A methionine near the end of the target's last helix stands out at this site on a Gossypium alpha/beta hydrolase fold-3 domain-containing protein. The starting 70-residue minibinder gathers aromatic and aliphatic side chains around it, while pairing its own first strand with a strand of the target. All structures and binding outcomes described here are computed, and none has been measured.

Target sequence: MNLVGIILTHPYFWGREPVGDEVKNPAVRAEIERIWRLASPTTSGSDDPLINPMDDQSFGRFLACKRVLICVAENDILKYRGWYYSEKLKNSGWDGEVEVMEAEGEEHVFHLSKPCCSNAVAKLKKVAEFMNQGKA

Starting binder sequence: SDGRRFLIIDGYPGGRLRPLVADDDDPDVYLLEQIDEDGDRWVYRIDVDNNVTEIDPDDVDDFYEFVDFR

Co-folded model of the target and the binder:
Amino acid sequence: MNLVGIILTHPYFWGREPVGDEVKNPAVRAEIERIWRLASPTTSGSDDPLINPMDDQSFGRFLACKRVLICVAENDILKYRGWYYSEKLKNSGWDGEVEVMEAEGEEHVFHLSKPCCSNAVAKLKKVAEFMNQGKA
Amino acid sequence: SDGRRFLIIDGYPGGRLRPLVADDDDPDVYLLEQIDEDGDRWVYRIDVDNNVTEIDPDDVDDFYEFVDFR
């Protein structure tokens, strides 16, 4: 398989400790873990590698593609994990390129509730451009 | 044969892998599926000129996770 790139669309990642300017309010942080536990009832919680892959020391070093696009929303509590994913890749020794697209004024997975809005259309256009870059 | 593959990690808790599926009739064209908050499927066709068009989900061949493209 020739994996050209990976697109992270509002990735729902988390962790026990805040990253960057991530929310610190314990009740809000617990709610995000509760939603994760509903999706994965056997999880160890917020430090589970399935939801927190970036804290692994080998993160990014063996990624099989050279291009990553990360889409996040400005008003999404989870956006800092998308930016953190980018930072960890850049610092991992990975030889690829990563780009973050932050949709101004939008919330988590807004493209699923407002698929026809201008920001959702722009996101799909960005994905198209990402897939076609370097082609021909 | 198909040479270029892409994967999406979506916004479901923990991130689910969703392949971008090359069109059966044109391997330079990709189909992208999104499931909205009501559970309805939206399918988009992406061509070599970056045109994105919505198509009827019932007109689309099977989507497979980790599919073998032809």

In trial 1, the R5Y/Y12E/L20V variant is built from the starting binder, the initial working design, and is predicted to bind about equally well. On the first strand, Y5 keeps its backbone pairing and additionally reaches target L3. In the loops, V20 still rests against target M131, whereas E12 gives up the tyrosine's contact with target A39. Gains and losses may offset each other, and the mutations are not retained.

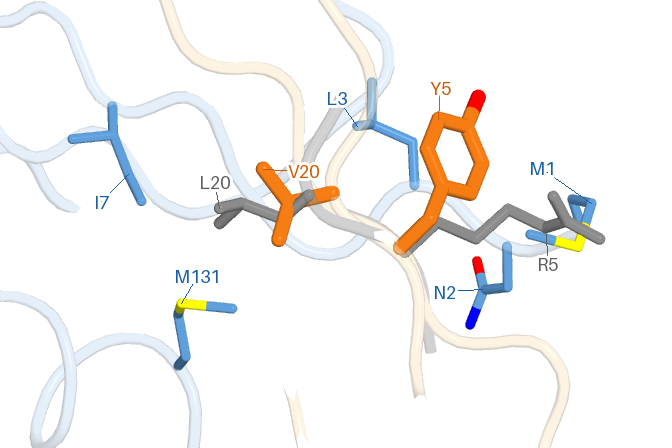
R5Y and L20V near target M1, N2, L3 and M131, with old side chains in gray, new ones in orange and target residues in blue. Throughout, dashed lines are the polar contacts of just the one model drawn; the discussion ignores those that don't recur across predictions.

In trial 2, I9E/D10I/N50S makes for a far worse predicted binder. E9 preserves the first strand's backbone pairing but loses the nonpolar contact with target I6, and neighboring I10 only grazes target T9 and L112. On the fifth strand, the shorter S50 keeps its hydrogen bonds but no longer lies against target K125. The decline cannot be assigned to any one mutation.

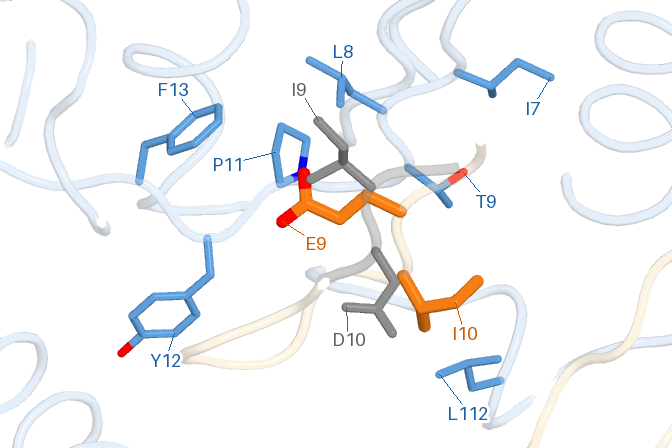
I9E and D10I beside target I7, L8, T9, P11 and L112.

Should the binder carry D36E, as in trial 3, its predicted affinity falls sharply. D36 on the third strand sits against target L112, which E36 scarcely reaches, and adjacent binder E37 loses contact with target S113. Because the charge is conserved, the extra methylene probably spoils a close local fit.

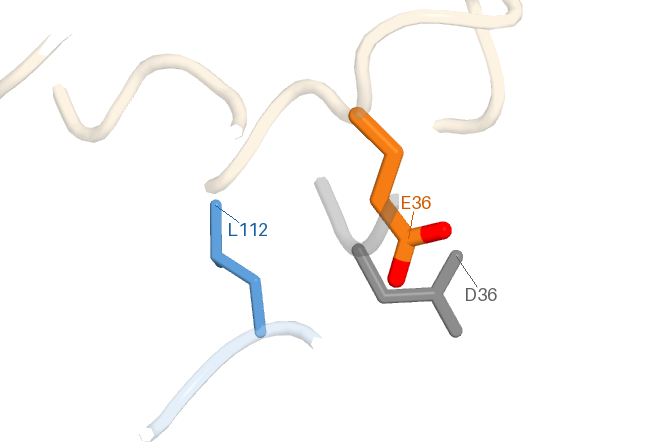
D36E beside target L112.

When V48E is applied in trial 4, binding is expected to persist essentially unchanged. This loop position lies at the rim, where valine skims target N132 and K135 and glutamate skims only N132. Neither makes a substantial contact, and the starting binder remains the working design.

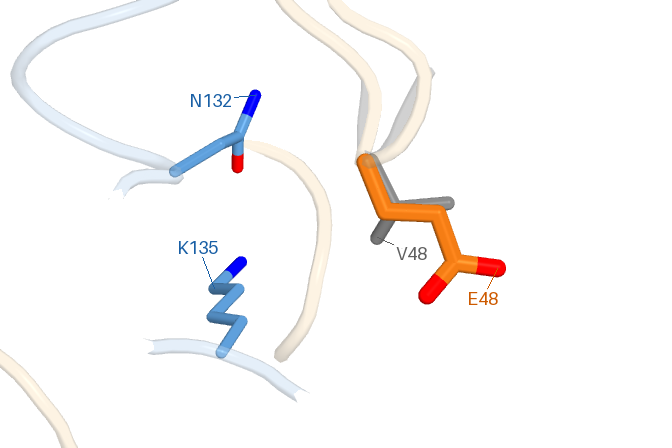
V48E near target N132 and K135.

The Q34H/Y44F/I46V variant of trial 5 is predicted to be much the weaker binder. In the working design, Q34 on the third strand meets target L112, while Y44 and I46 on the fourth cover target L124 and A128. Removing a hydroxyl and a methyl group may loosen the fit against that helix, but the variant cannot be placed reliably, so its contacts offer no explanation.

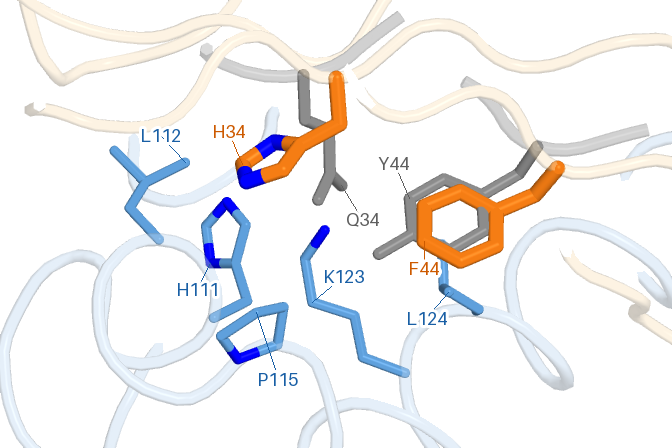
Q34H and Y44F with target H111, L112, P115, K123 and L124.

In trial 6, I9E/D10I/L17E makes for a better predicted binder and becomes the working design. L17 on the second strand has no stable partner, but E17 hydrogen-bonds to target T9 and H111 and forms a salt bridge with target K123. I10 replaces a marginally engaged aspartate with a nonpolar side chain against target T9, V109 and L112, while E9 maintains the strand pairing. Since I9E/D10I also appears in trial 2, the different result points to gaining E17, keeping binder N50, or both.

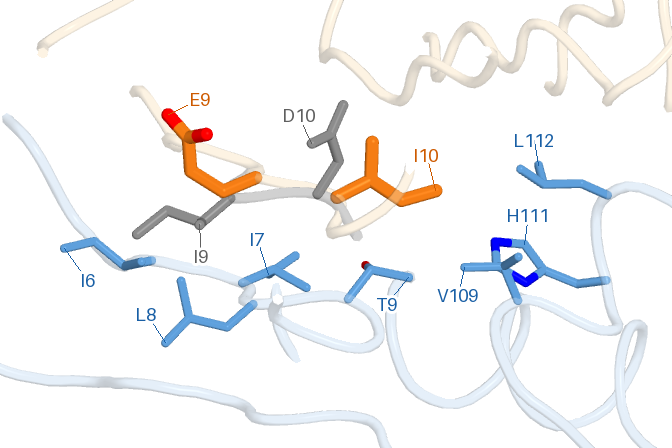
I9E and D10I with target I7, L8, T9, V109 and L112.

If the binder carries I46V, as in trial 7, its computed affinity falls. V46 still touches target A128 from the fourth strand. An alanine projects little from its helix, so the longer isoleucine plausibly fills the intervening space better.

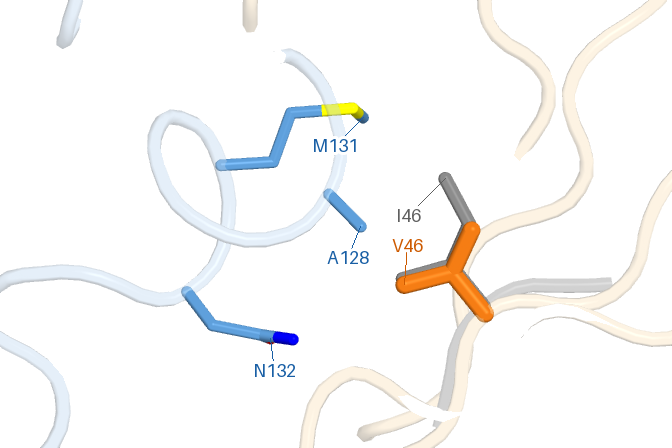
I46V facing target A128, M131 and N132.

With D47H applied in trial 8, binding is expected to weaken greatly. This fourth-strand residue hydrogen-bonds to target N132 through its backbone, and histidine does the same. The losses lie elsewhere, in the backbone bond from binder N50 to target K125 and the contact between binder F69 and target M1. Aspartate may help shape the turn leading to N50.

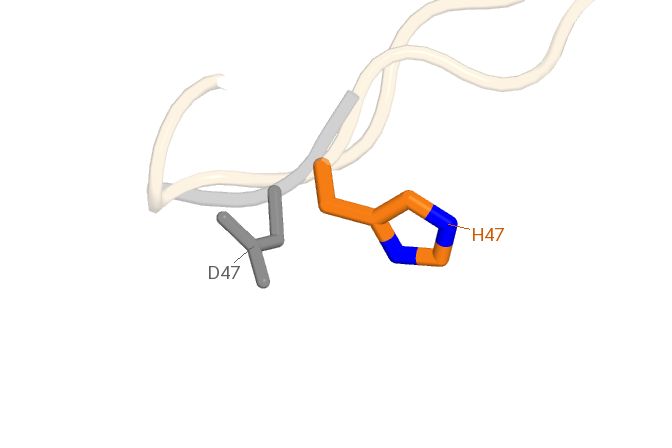
D47H, with no target residue close enough to be drawn.

Trial 9 builds L7I/E17Y from the working design and yields a far weaker modelled binder. On the first strand, I7 keeps its backbone bonds but exchanges target I6 for L3. Y17 leans on target L8 and forfeits the glutamate's hydrogen bonds and salt bridge, while binder I10 comes away from its nonpolar patch. Loss of the polar network is a likely cause, although neither mutation is tested alone.

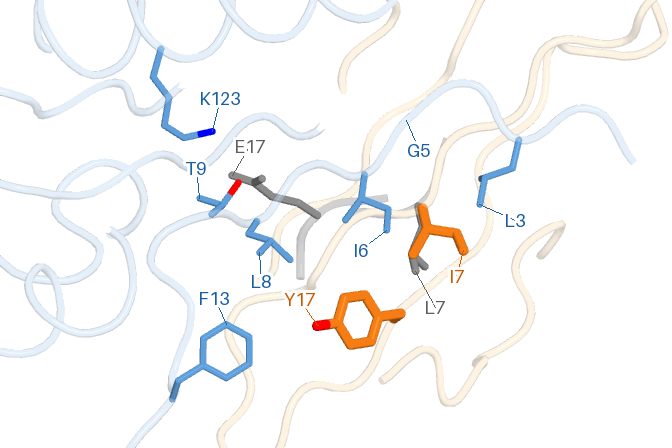
L7I and E17Y with target L3, I6, L8, T9 and K123.

Against the target, D28E/N50G in trial 10 makes for a much worse predicted binder. Loop residue E28 retains its backbone bond to target K135 and adds contact with that lysine. G50, however, loses the asparagine's hydrogen bonds to target K125 and N132 and its close fit along the helix. The missing side chain and added flexibility may outweigh any gain at position 28.

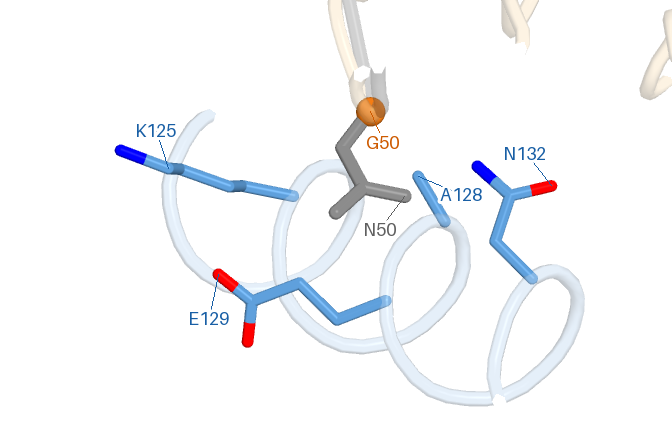
N50G beside target K125, A128, E129 and N132.

Should the binder carry E17R/L32F/D36N, as in trial 11, its modelled affinity drops steeply. On the third strand, F32 settles against target L124 and V127, which leucine only brushes, and N36 stays on target L112. R17 finds no lasting partner, and binder I10 loses target T9 and V109. The added nonpolar contact apparently cannot compensate, perhaps because a positive charge now replaces the partner of target K123.

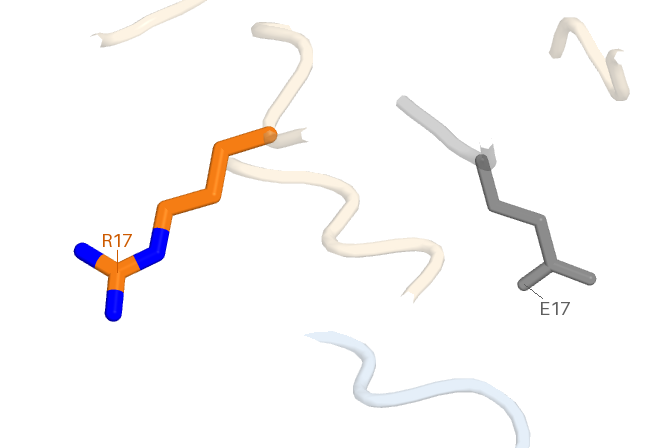
E17R, with the old binder laid onto the new pose and no target residue close enough to be drawn.

When L7A/V67I is applied in trial 12, binding is predicted to strengthen, and both mutations enter the working design. A7 keeps its backbone bonds to target G5 and I7 but releases target I6, which binder F69 now contacts. In the C-terminal loop, I67 reaches target M1 and L3, whereas valine has no consistent contact. The smaller residue at position 7 may let this hydrophobic tail approach, but the benefit can be assigned only to the pair.

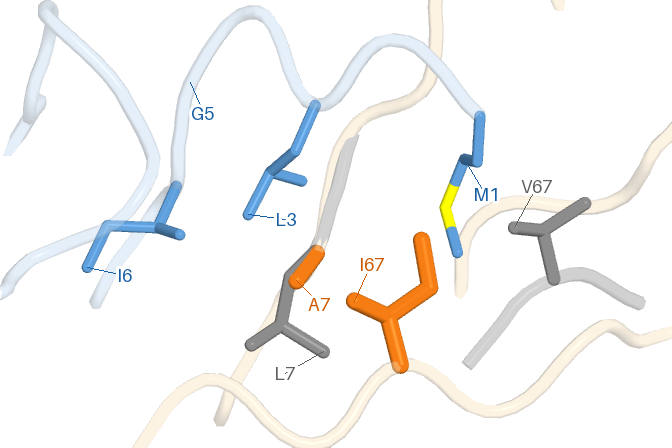
L7A and V67I with target M1, L3, G5 and I6.

The G14S/Y44E/I46L variant, built in trial 13, is by far the weaker binder in prediction. Loop residue G14 lies only at the fringe of target V109, while Y44 and I46 cover target L124 and A128. No dependable binding arrangement emerges for the variant. A carboxylate facing leucine is a plausible liability, though altered branching at position 46 or lost glycine flexibility could also contribute.

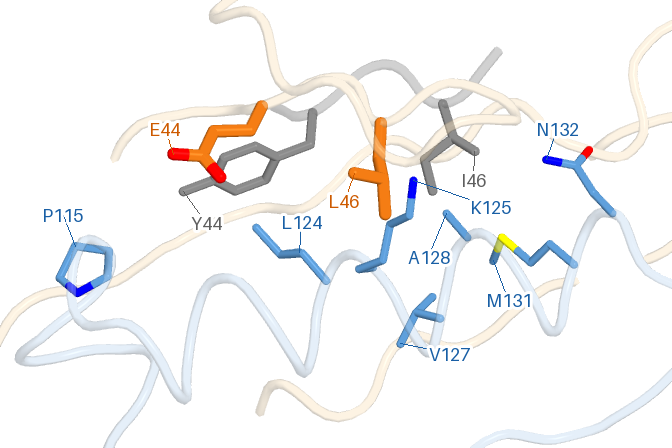
Y44E and I46L, with the variant laid onto the earlier design's pose, near target L124, V127, A128 and M131.

In trial 14, F63T makes for a far worse predicted binder. Neither residue at this loop position engages the target persistently, so the contacts do not explain the result. The aromatic ring may instead support the binder's own fold.

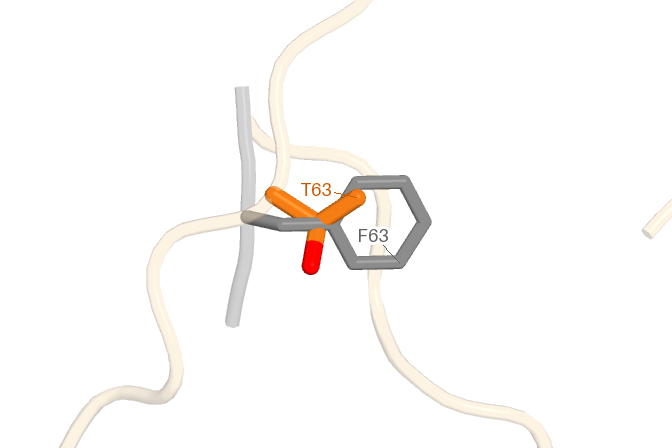
F63T, with no target residue near enough to appear.

If the binder carries E17R alone, as in trial 15, its predicted affinity falls sharply. The hydrogen bonds to target T9 and H111 and the salt bridge to target K123 disappear, and binder I10 and G11 also lose contacts. This isolates the charge reversal included in trial 11. Together with the leucine and tyrosine variants, it suggests that this spot suits a negatively charged hydrogen-bond acceptor.

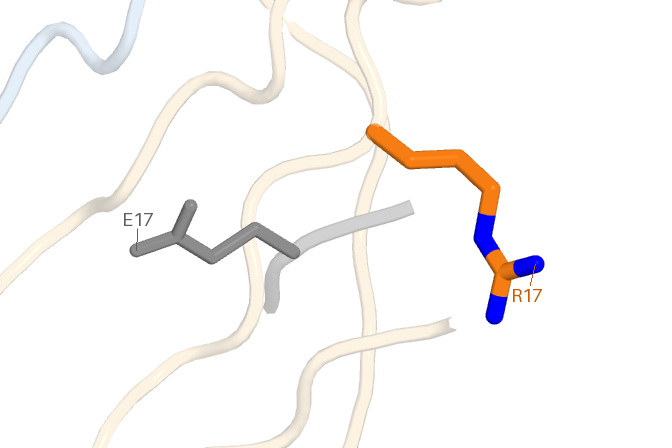
E17R, shown by laying the old binder onto the new pose, with no target residue within drawing range.

When V48E is applied to the current working design in trial 16, binding is expected to strengthen, and the mutation is kept. Like valine, E48 only skims target N132 and K135. Elsewhere, binder R16 gains contact with target L112, and binder E37 pairs with the backbone of that leucine and meets target S113, although binder D28 and N50 give up some contact. Attraction to target K135 is possible, but the local contacts do not explain the gain. The same mutation is neutral in trial 4, so its effect appears to depend on the surrounding sequence.

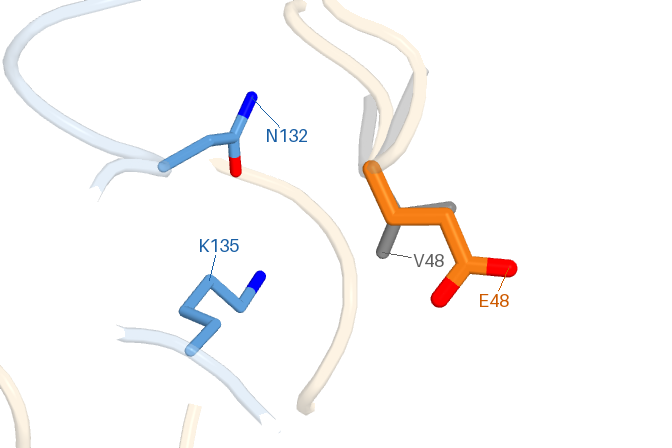
V48E alongside target N132 and K135.

Trial 17 builds R5N/F6Y/E65K from the working design and gives a much weaker predicted binder. On the first strand, Y6 keeps the ring's contacts and adds hydrogen bonds to the backbone of target F130 and M131. However, N5 and loop residue K65 no longer reach target M1, and binder R4 loses its contact with target V4 and its bond to target M131. The new hydroxyl may compete with R4, although the mutations are not separated.

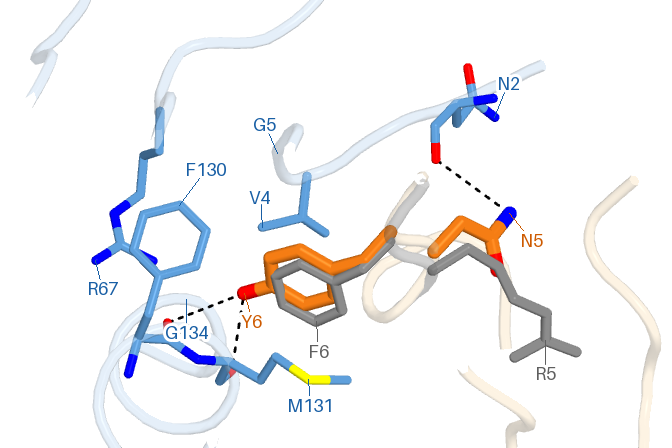
R5N and F6Y with target N2, V4, G5, F130 and M131.

In trial 18, R4Q/R5Y/F69V makes for a far worse modelled binder. Q4 escapes the like charges of target R67 and K135 but loses the arginine's hydrogen bonds to the backbone of target M131 and Q133. In the tail, the smaller V69 falls short of target I6 and L8, and binder I67 loses target L3. Y5 makes the same contacts as in the neutral trial 1, which suggests that the other mutations are more likely responsible.

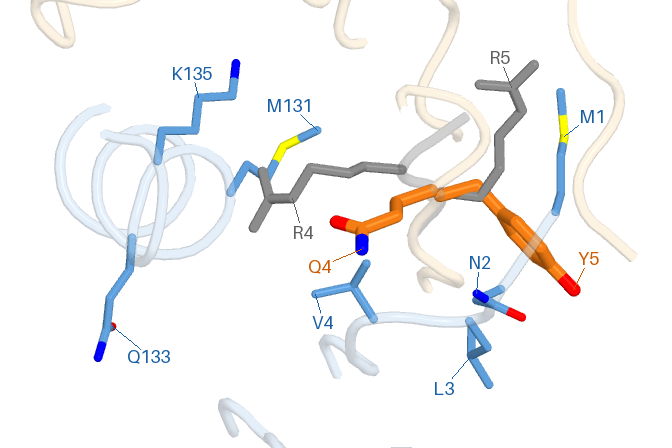
R4Q and R5Y with target M1, L3, V4, M131, Q133 and K135.

The best design overall is the working design from trial 16, carrying L7A/I9E/D10I/L17E/V48E/V67I. It is predicted to bind far better than the starting binder, and its interface is modelled with confidence.

Final binder sequence: SDGRRFAIEIGYPGGRERPLVADDDDPDVYLLEQIDEDGDRWVYRIDEDNNVTEIDPDDVDDFYEFIDFR

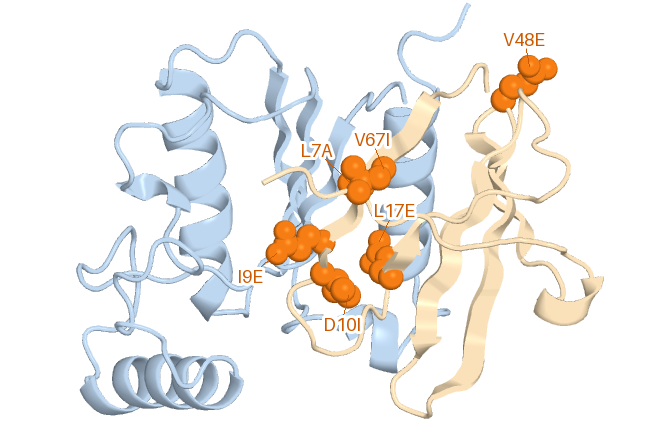
The whole final complex, with the target in pale blue, the binder in pale orange and side chains that differ from the start as orange spheres.

For this target, the predictions favor a binder whose residues 5 to 11 pair through the backbone with the target segment from N2 to H10. Alanine at position 7 and glutamate at 9 both sustain that pairing. Around it, the favored design places F6 against target F130 and M131, a branched nonpolar residue at 10 against target V109 and L112, and a long hydrogen-bond donor at 4. The clearest polar preference is for glutamate at 17, facing target T9, H111 and K123.

Along the target helix bearing L124, A128 and N132, the predictions favor keeping binder Y44 and I46 for nonpolar coverage and D47 and N50 around the hydrogen-bonded turn. Glutamate at 48 helps in the final sequence context. In the binder's tail, bulky hydrophobic residues at 67 and 69 cover target M1, L3, I6 and L8, and F63 matters without steady target contact. The single changes to avoid are reversing the charge at 17, lengthening D36, shortening I46, and introducing histidine at 47 or threonine at 63. Smaller residues at 4, 50 and 69 and replacements of Y44 also appear unfavorable, although that evidence comes only from combined mutations.